Engineer: A valine stands out from a helix at this site, with a leucine beside it and a polar loop just beyond. It belongs to a DUF1659 domain-containing protein from Eubacteriaceae, perhaps one domain of it, with this sequence: MAVEANIISTKMQLKLNTGLDEKGKEIIKTKTYSNVKPDAKDQVIYDIASSLAVLQQHDLEEIHRVNDTILISME

The starting antibody Fv is: VH: EVQLVESGPALVKPTQTLTLTCSFSGFSLSTSKVGDSWIRQPPGKALEWLALIFSSRKFTYITYSSSLKTRLTISKDTSKSQVVLTMTNMDPVDTATYYCARNTRSRDEDRFDIYLWGRGTLVTVSS VL: QPVLTQPPSASGTPGQRVTISCSGSSSNIGSFSVSWYQQVPGTAPKLLIYGNSNRPSGVPDRFSGSKSATSASLAISGLQSEDEADYYCAAYYIIGSLGLVFGGGTKLTVL

Predicted complex (target, then binder):
């Protein structure tokens, strides 16, 4: 029995630094884009996220790709 | 007062490389959340965006007009308060007034408006 | 390469209301806000409208902007002789990377 992993959905997230809380700790907000094709290449996602980040009010900290993966039997 | 001043040659021969410098006064180029653009305008014609450099503390982004990207390089030197545009293989059709400009983030929308323009510098390309 | 289409010219007499259209697509005006620039002949452009409809400080309230779907409009009420200029719409787009596109410009003549 062989098991394969298939990506069934993909999201792109911008991690944005919105400032400091009252204790001086950085507040990170996540902006999520859900209509990302599962077969999109990481470089394409990074380029689009980088483009969007320029337009954001807050500074970009990180770009995340989030895949939801189903495990299936290929027999 | 904040000001942007373009400098560079007024006359360039075909095939030469153009180097333009935008000098900033009245504000810092360091970690501010701003971008710097180059735009050109051939005599009597429309504005054409060329390039953008954006920088913040952890993120630098550079983008070019798709039709000209193989000929353009933009860079920023915060210690000199300068942004530099280089354009290779100049041709008479590249004769234009070249503007540097400053973009700032809008506080309430996904916008990045050009709020400040230099006075422009005319570059003529002729043999 | 995206295109924003403006009429090449517009005209009016002092006191009239004039509108200038800017037609784009879902990849620019449909997704991002519109800005407008005024260019008096022989001078650099200046920001006139940002965020579809907002005026920077120092821009008279007789200038107004609006956006519907993939089109934008600049309106000038109470037309004055000093309004004679070129007007450009602009919008960002993302096609692989971020870009900025200007409309072809509209030459406004005050009769």
């Amino acid at each position: 029995m062989a098991v394969e992993a298939n990506i069934i959905s993909t999201k792109m997230q911008l991690k944005l630094n919105t400032g400091l809380d009252e204790k001086g700790k950085e507040i990170i907000k996540t902006k999520t884009y859900s209509n990302v094709k599962p077969d999109a290449k990481d470089q394409v996602i990074y380029d689009i996220a980088s483009s969007l980040a320029v337009l954001q009010q807050h500074d970009l900290e990180e770009i995340h790709r989030v895949n939801d993966t189903i495990l299936i039997s290929m027999e | 007062e904040v000001q942007l001043v373009e400098s560079g040659p007024a006359l360039v021969k075909p095939t030469q490389t153009l180097t333009l410098t935008c000098s900033f006064s009245g504000f810092s180029l360091s970690t501010s959340k701003v971008g710097d653009s180059w735009i050109r305008q051939p005599p009597g014609k429309a504005l054409e965006w060329l390039a953008l450099i954006f920088s913040s503390r952890k993120f630098t982004y550079i983008t070019y007009s798709s039709s000209l990207k193989t000929r353009l390089t933009i860079s920023k030197d915060t210690s000199k308060s300068q942004v530099v545009l280089t354009m290779t293989n100049m041709d008479p059709v590249d004769t234009a007034t070249y503007y540097c400009a400053r973009n700032t983030r809008s506080r309430d929308e996904d916008r990045f408006d050009i709020y400040l323009w230099g006075r422009g510098t005319l570059v003529t390309v002729s043999s | 390469q995206p295109v924003l289409t403006q009429p090449p010219s517009a005209s009016g007499t002092p006191g009239q209301r004039v509108t200038i259209s800017c037609s784009g697509s879902s990849s620019n005006i449909g997704s991002f806000s519109v800005s407008w620039y005024q260019q008096v002949p022989g001078t650099a452009p200046k920001l006139l409208i940002y965020g579809n409809s907002n005026r920077p400080s120092g821009v008279p309230d007789r200038f107004s902007g609006s956006k519907s779907a993939t089109s934008a409009s600049l309106a000038i009420s109470g037309l004055q002789s000093e309004d004679e200029a070129d007007y450009y719409c602009a919008a960002y787009y993302i096609i692989g990377s971020l870009g900025l596109v200007f409309g072809g410009g509209t030459k406004l003549t005050v009769l």

How does it sit?

Analyst: The structures are computed, and every binding change reflects a prediction model's assessment of the interface, not a measurement. Both chains surround the target's Val54 and Leu55, while heavy CDR3 reaches the loop from Gln56 to Asp59. Numbering is sequential along each chain. Antibody residues are marked heavy or light, and all others are the target's.

Engineer: What about heavy Arg57→Thr in CDR2, with light Ile94→Tyr in CDR3?

Analyst: That candidate is predicted to bind far worse, with no reliable placement on the target. Heavy Arg57 only grazes the surface, whereas light Ile94 rests against Ser51 and Leu52. Tyrosine may be too bulky there, though either mutation could be responsible.

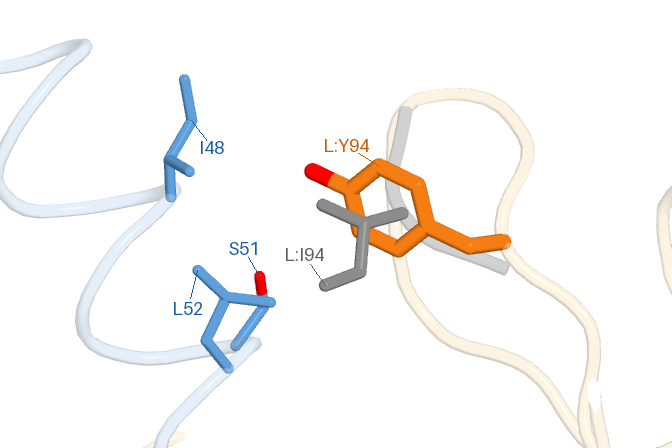
Light Ile94→Tyr beside Ile48, Ser51 and Leu52, with the old side chain gray, the new orange and target residues blue. Dashes in these pictures mark polar contacts in a single prediction; only those that persist from model to model count as bonds in the text.

Engineer: And light Leu98→Ile alone, also in CDR3?

Analyst: Predicted binding is greatly reduced, again without a trustworthy pose. The leucine fits against Ser51, Val54 and Leu55, and its backbone hydrogen-bonds to Ser51. Isoleucine is similarly hydrophobic but branches nearer the backbone, so shape probably matters here.

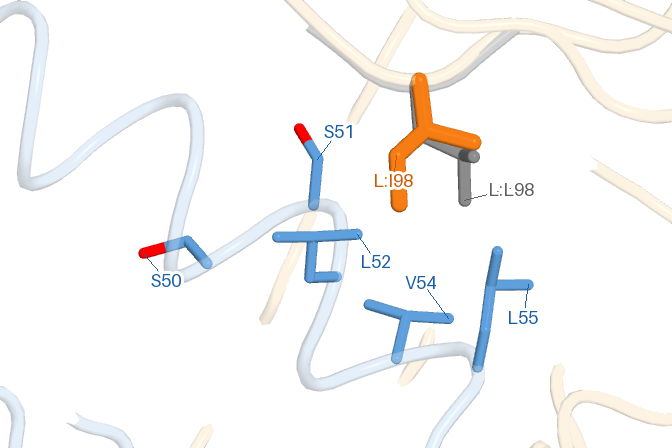
Light Leu98→Ile, overlaid on the earlier pose, with Ser50, Ser51, Leu52, Val54 and Leu55.

Engineer: How do heavy Lys58→Arg in CDR2 and heavy Arg105→His in CDR3 fare?

Analyst: Predicted binding is essentially unchanged. Heavy Arg58 preserves the salt bridge to Glu61. Heavy His105 keeps hydrogen bonds to the Val54 and Gln56 backbone, but loses those to Ala53 and His58, along with the Asp59 salt bridge. That bridge seems dispensable. The working design remains the starting one.

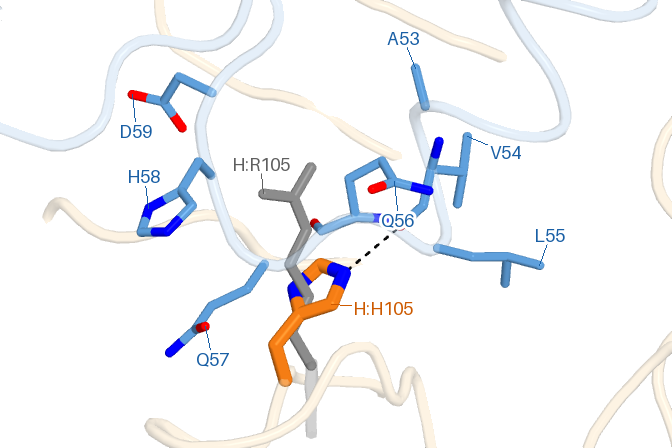
Heavy Arg105→His beside target residues Ala53 through Asp59.

Engineer: Suppose heavy Tyr61→Thr in CDR2 comes with heavy Arg105→Lys.

Analyst: The pair comes out ahead in the prediction and becomes the working design. Tyrosine lies across Ser50, Ser51 and Val54, hydrogen-bonding to Ser51; threonine touches only Val54. Lysine gives up the Asp59 bridge but still bonds to the backbone of Ala53, Val54 and Gln56, and heavy Phe59 gains contact with Glu61. Smaller side chains may let the antibody settle better, though neither mutation can take sole credit.

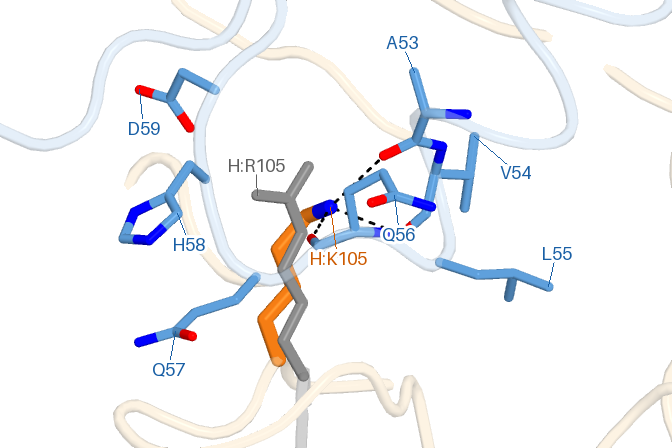
Heavy Arg105→Lys with the target stretch from Ala53 to Asp59.

Engineer: What does heavy Ser32→Arg do in CDR1?

Analyst: It leaves predicted binding about level and is not kept. Serine just brushes Asp59, and arginine finds no lasting partner despite that nearby negative charge.

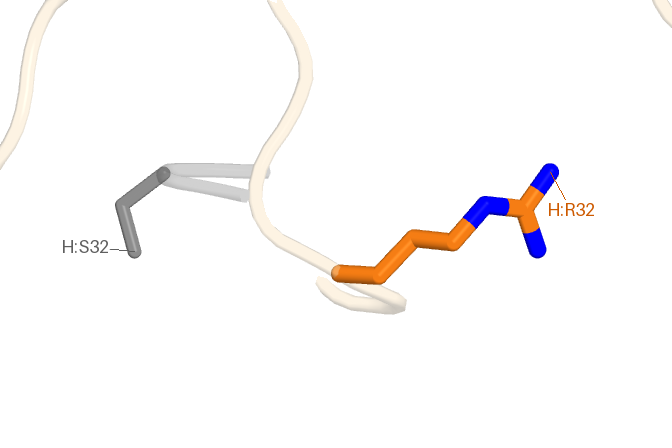
Heavy Ser32→Arg, with the old binder laid onto the new pose and no target residue close enough to draw.

Engineer: What about heavy Phe112→Trp in CDR3, with light Ile94→Val?

Analyst: Together they are predicted to impair binding. Tryptophan covers Val54 and Leu55 just as phenylalanine does. Valine keeps Ser51 and Leu52 but misses Ile48, which isoleucine reaches in the working design. Heavy Asp110 also loses Gln56 and Gln57. The larger ring might displace its loop, or the shorter valine might leave a gap.

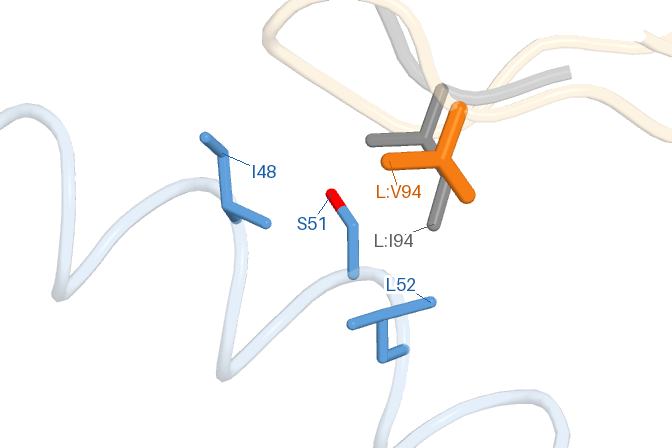
Light Ile94→Val next to Ile48, Ser51 and Leu52.

Engineer: And heavy Arg57→His by itself?

Analyst: The prediction shows no real change in binding, so arginine stays. It now forms salt bridges with Glu26 and Glu61, while histidine merely skims Asp59 and Glu61. Those bridges may contribute little because water competes for such charges.

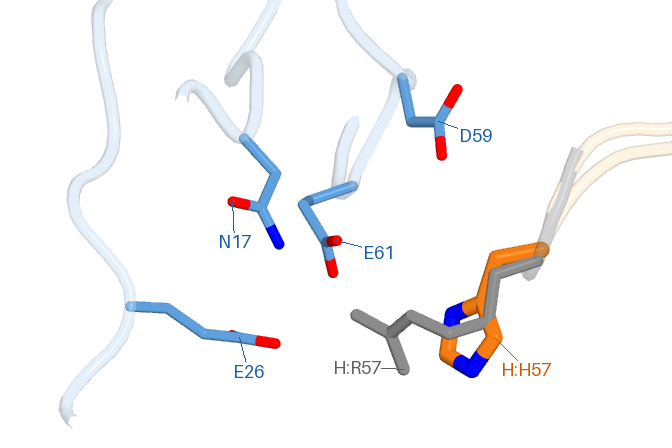
Heavy Arg57→His among Asn17, Glu26, Asp59 and Glu61.

Engineer: How about heavy Asp108→Thr in CDR3, with light Phe32→Tyr in CDR1?

Analyst: This candidate is predicted to bind better, and both mutations carry forward. Either residue at heavy 108 only grazes Gln57, and either ring at light 32 rests on Leu55. Heavy Lys33 gains a hydrogen bond to the Gln57 backbone, while light Ile94 loses Ile48. Removing a negative charge near an acidic surface could help, but the contacts offer no clear explanation.

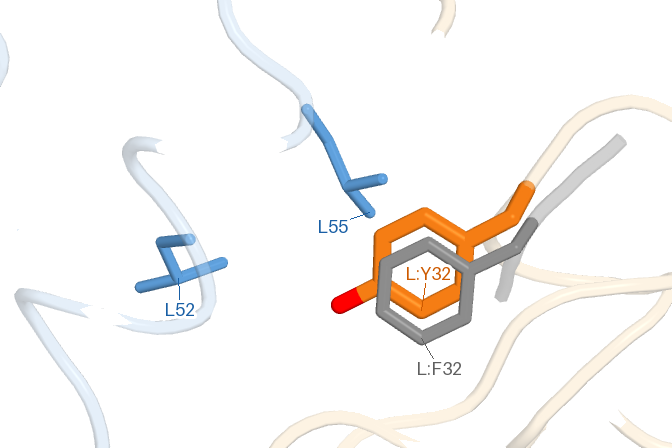
Light Phe32→Tyr beside Leu52 and Leu55.

Engineer: What happens with heavy Arg107→Ala in CDR3?

Analyst: Predicted binding holds steady, and the working design keeps arginine. This position hydrogen-bonds to Gln57 through its backbone, which alanine does too. Meanwhile, heavy Arg57 replaces heavy Lys33 as the salt-bridge partner of Asp59.

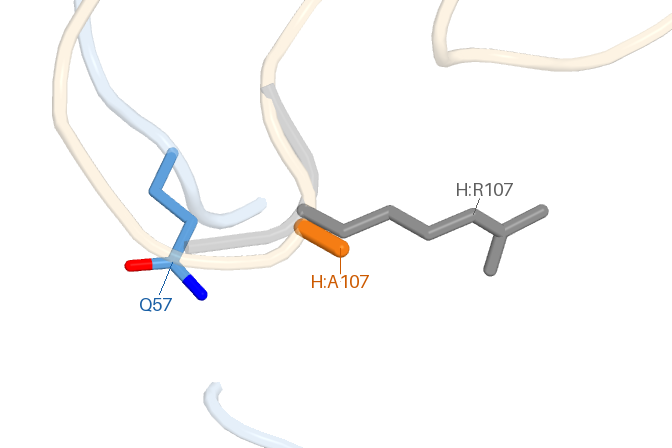
Heavy Arg107→Ala beside Gln57.

Engineer: And heavy Phe59→Tyr in CDR2, with light Ser97→Asp in CDR3?

Analyst: They come out behind in the prediction. Phenylalanine now nestles against Tyr46 and Leu60 through Ile63. Tyrosine loses Glu61 but adds a hydrogen bond to the Ile63 backbone. At light 97, a serine that hardly reaches Ser51 becomes an aspartate close to Asp47. Repulsion is a plausible cause, although the pairing leaves that unproven.

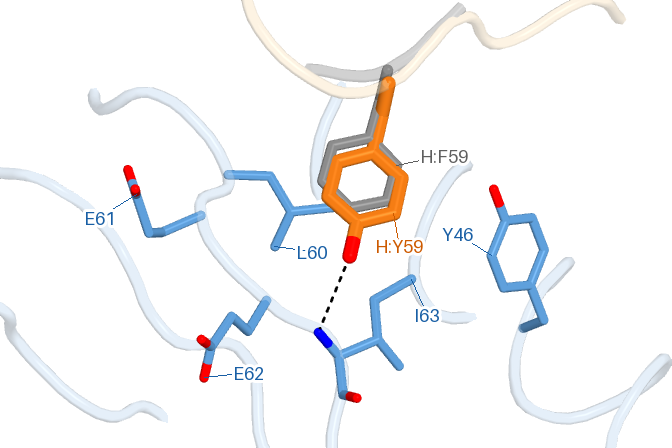
Heavy Phe59→Tyr with Tyr46 and Leu60 through Ile63.

Engineer: What of heavy Leu52→Asp in CDR2, with light Gly96→Ile in CDR3?

Analyst: Predicted binding falls sharply, and no dependable pose emerges. Heavy Leu52 lies at the edge of Val54, and light Gly96 just meets Asp47 and Ile48. A charge beside the valine could be costly, as could a branched side chain where glycine allows a tight turn.

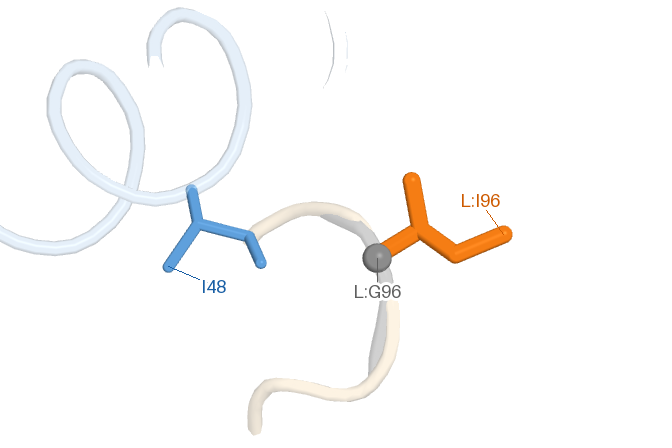
Light Gly96→Ile near Ile48, superimposed on the earlier pose.

Engineer: How does heavy Asn103→Gly in CDR3 do?

Analyst: Predicted binding is improved, making this the working design. Neither residue holds a contact with the target, so the effect is presumably indirect, with glycine letting the loop adjust. Heavy Lys105 now leans on Val54 and trades its hydrogen bond to that backbone for one to the His58 backbone. Heavy Thr61 gains a bond to the Ser50 backbone, while heavy Lys33 lets go of Gln57 and Asp59.

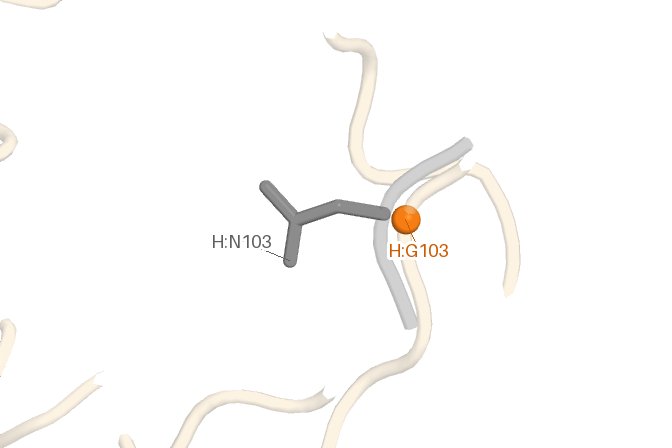
Heavy Asn103→Gly, with no target residue near enough to be drawn.

Engineer: What about heavy Leu52→Arg with heavy Asp110→Asn in CDR3?

Analyst: That candidate is predicted to bind much worse. Leucine now sits against Val54, which arginine scarcely reaches. Asparagine keeps the contacts with Gln56 and Gln57 and adds a hydrogen bond to Gln56, but forfeits aspartate's salt bridge to Lys31. Heavy Thr61 also loses its Ser50 bonds and Val54 contact. Both charged replacements at heavy 52 fit a preference for a nonpolar residue, though neither comes alone.

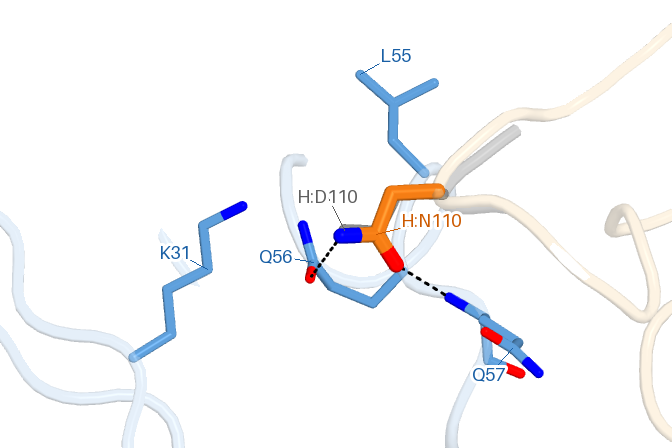
Heavy Asp110→Asn with Lys31, Leu55, Gln56 and Gln57.

Engineer: And heavy Lys105→Leu, with light Tyr92→Trp in CDR3?

Analyst: They come out far behind in the prediction. Leucine touches Leu55, Gln56 and Gln57, but cannot replace lysine's hydrogen bonds to the backbone of Ala53, Gln56 and His58. Carbonyls at a helix end favor a donor, which arginine, histidine and lysine all supply. Tryptophan keeps tyrosine's contact with Leu55, yet heavy Arg111 loses its backbone bond to that residue, so the larger ring may share the blame.

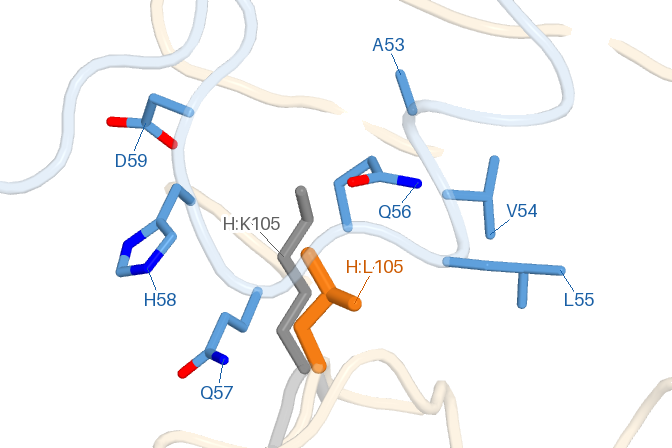
Heavy Lys105→Leu alongside Ala53 through Asp59.

Engineer: What if heavy Thr61→Tyr and heavy Lys105→Arg restore the original residues?

Analyst: The reversal is predicted to impair binding. Tyrosine regains Ser51, but loses the hydrogen bonds threonine now makes to Ser50's side chain and backbone. Arginine recovers the Asp59 bridge and bonds to the Val54 backbone in place of His58's, while heavy Phe59 loses Glu61. This supports the smaller pair without separating its members.

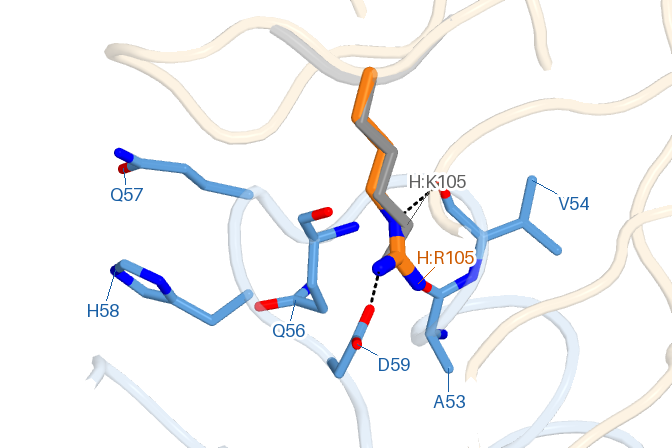
Heavy Lys105→Arg with Ala53, Val54 and Gln56 through Asp59.

Engineer: How do light Tyr32→Val and light Ile94→Trp fare?

Analyst: Predicted binding is greatly reduced. Valine loses the ring's contact with Leu55. Tryptophan adds Ile48 to isoleucine's contacts, but light Leu98 loses its hold on Ser51, and heavy Thr61 loses a Ser50 bond. Uncovering Leu55 and crowding the helix are both plausible costs.

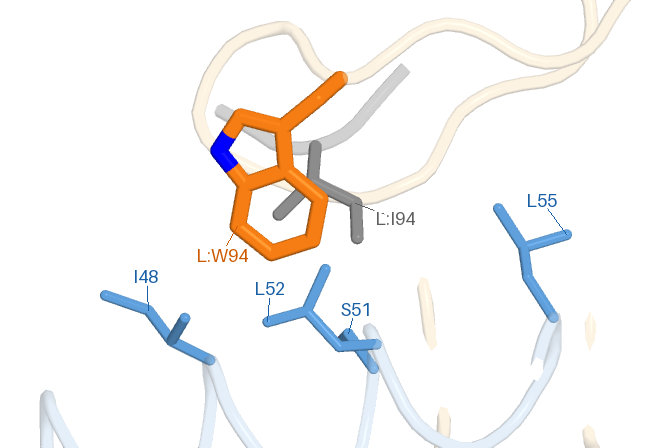
Light Ile94→Trp against Ile48, Ser51, Leu52 and Leu55.

Engineer: And heavy Thr61→Ser, with heavy Ser106→Gly in CDR3?

Analyst: The pair is predicted to bind worse. Heavy Ser61 keeps the bond to the Ser50 backbone, but loses the side-chain bond and the packing against Ser50 and Val54. Heavy 106 grazes Gln57 either way, while heavy Lys105 loses Val54 and His58. Threonine's methyl may matter, or another glycine may loosen the loop too much.

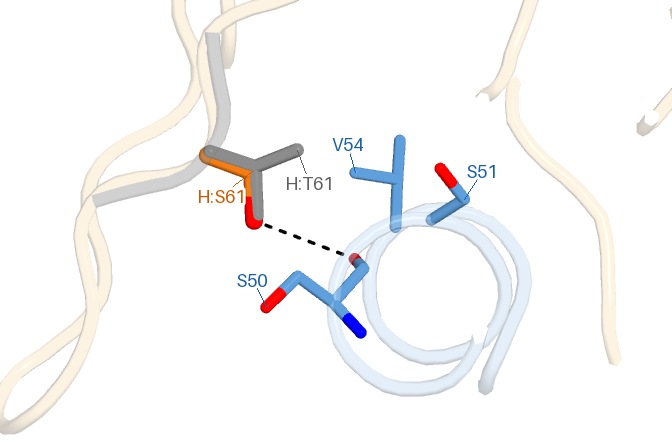
Heavy Thr61→Ser beside Ser50, Ser51 and Val54.

Engineer: Which design is best overall?

Analyst: The one carrying heavy Tyr61→Thr, Asn103→Gly, Arg105→Lys and Asp108→Thr, plus light Phe32→Tyr. It has a confidently modelled interface and is predicted to bind far better than the start. Its sequence is: VH: EVQLVESGPALVKPTQTLTLTCSFSGFSLSTSKVGDSWIRQPPGKALEWLALIFSSRKFTTITYSSSLKTRLTISKDTSKSQVVLTMTNMDPVDTATYYCARGTKSRTEDRFDIYLWGRGTLVTVSS VL: QPVLTQPPSASGTPGQRVTISCSGSSSNIGSYSVSWYQQVPGTAPKLLIYGNSNRPSGVPDRFSGSKSATSASLAISGLQSEDEADYYCAAYYIIGSLGLVFGGGTKLTVL

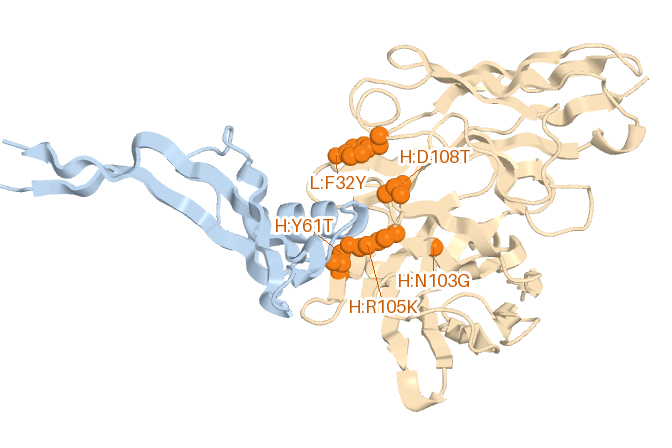
The whole final complex, with the target pale blue, the binder pale orange and side chains that differ from the start as orange spheres.

Engineer: So what does this target want from a binder?

Analyst: The predictions favor a closely fitted hydrophobic cover for the helix. Heavy Leu52, Phe54 and Phe112 surround Val54, aromatic rings at light 32 and 92 meet Leu55, and light Leu98 spans both. Light Ile94 covers Ser51 and Leu52, and heavy Phe59 reaches Tyr46 and Ile63.

Among the polar contacts, they favor threonine at heavy 61 facing Ser50, paired with a donor such as lysine at heavy 105 for the helix end. Heavy Asp110 opposite Lys31 looks worth keeping, as does glycine at heavy 103, whereas salt bridges to Asp59 and Glu26 seem optional.

They argue against even a subtle reshaping of light Leu98. Less certainly, since these mutations come in pairs, they disfavor larger rings against the helix, bulk at light 96, a charge beside Val54, an acid near Asp47 and a purely hydrophobic side chain at heavy 105.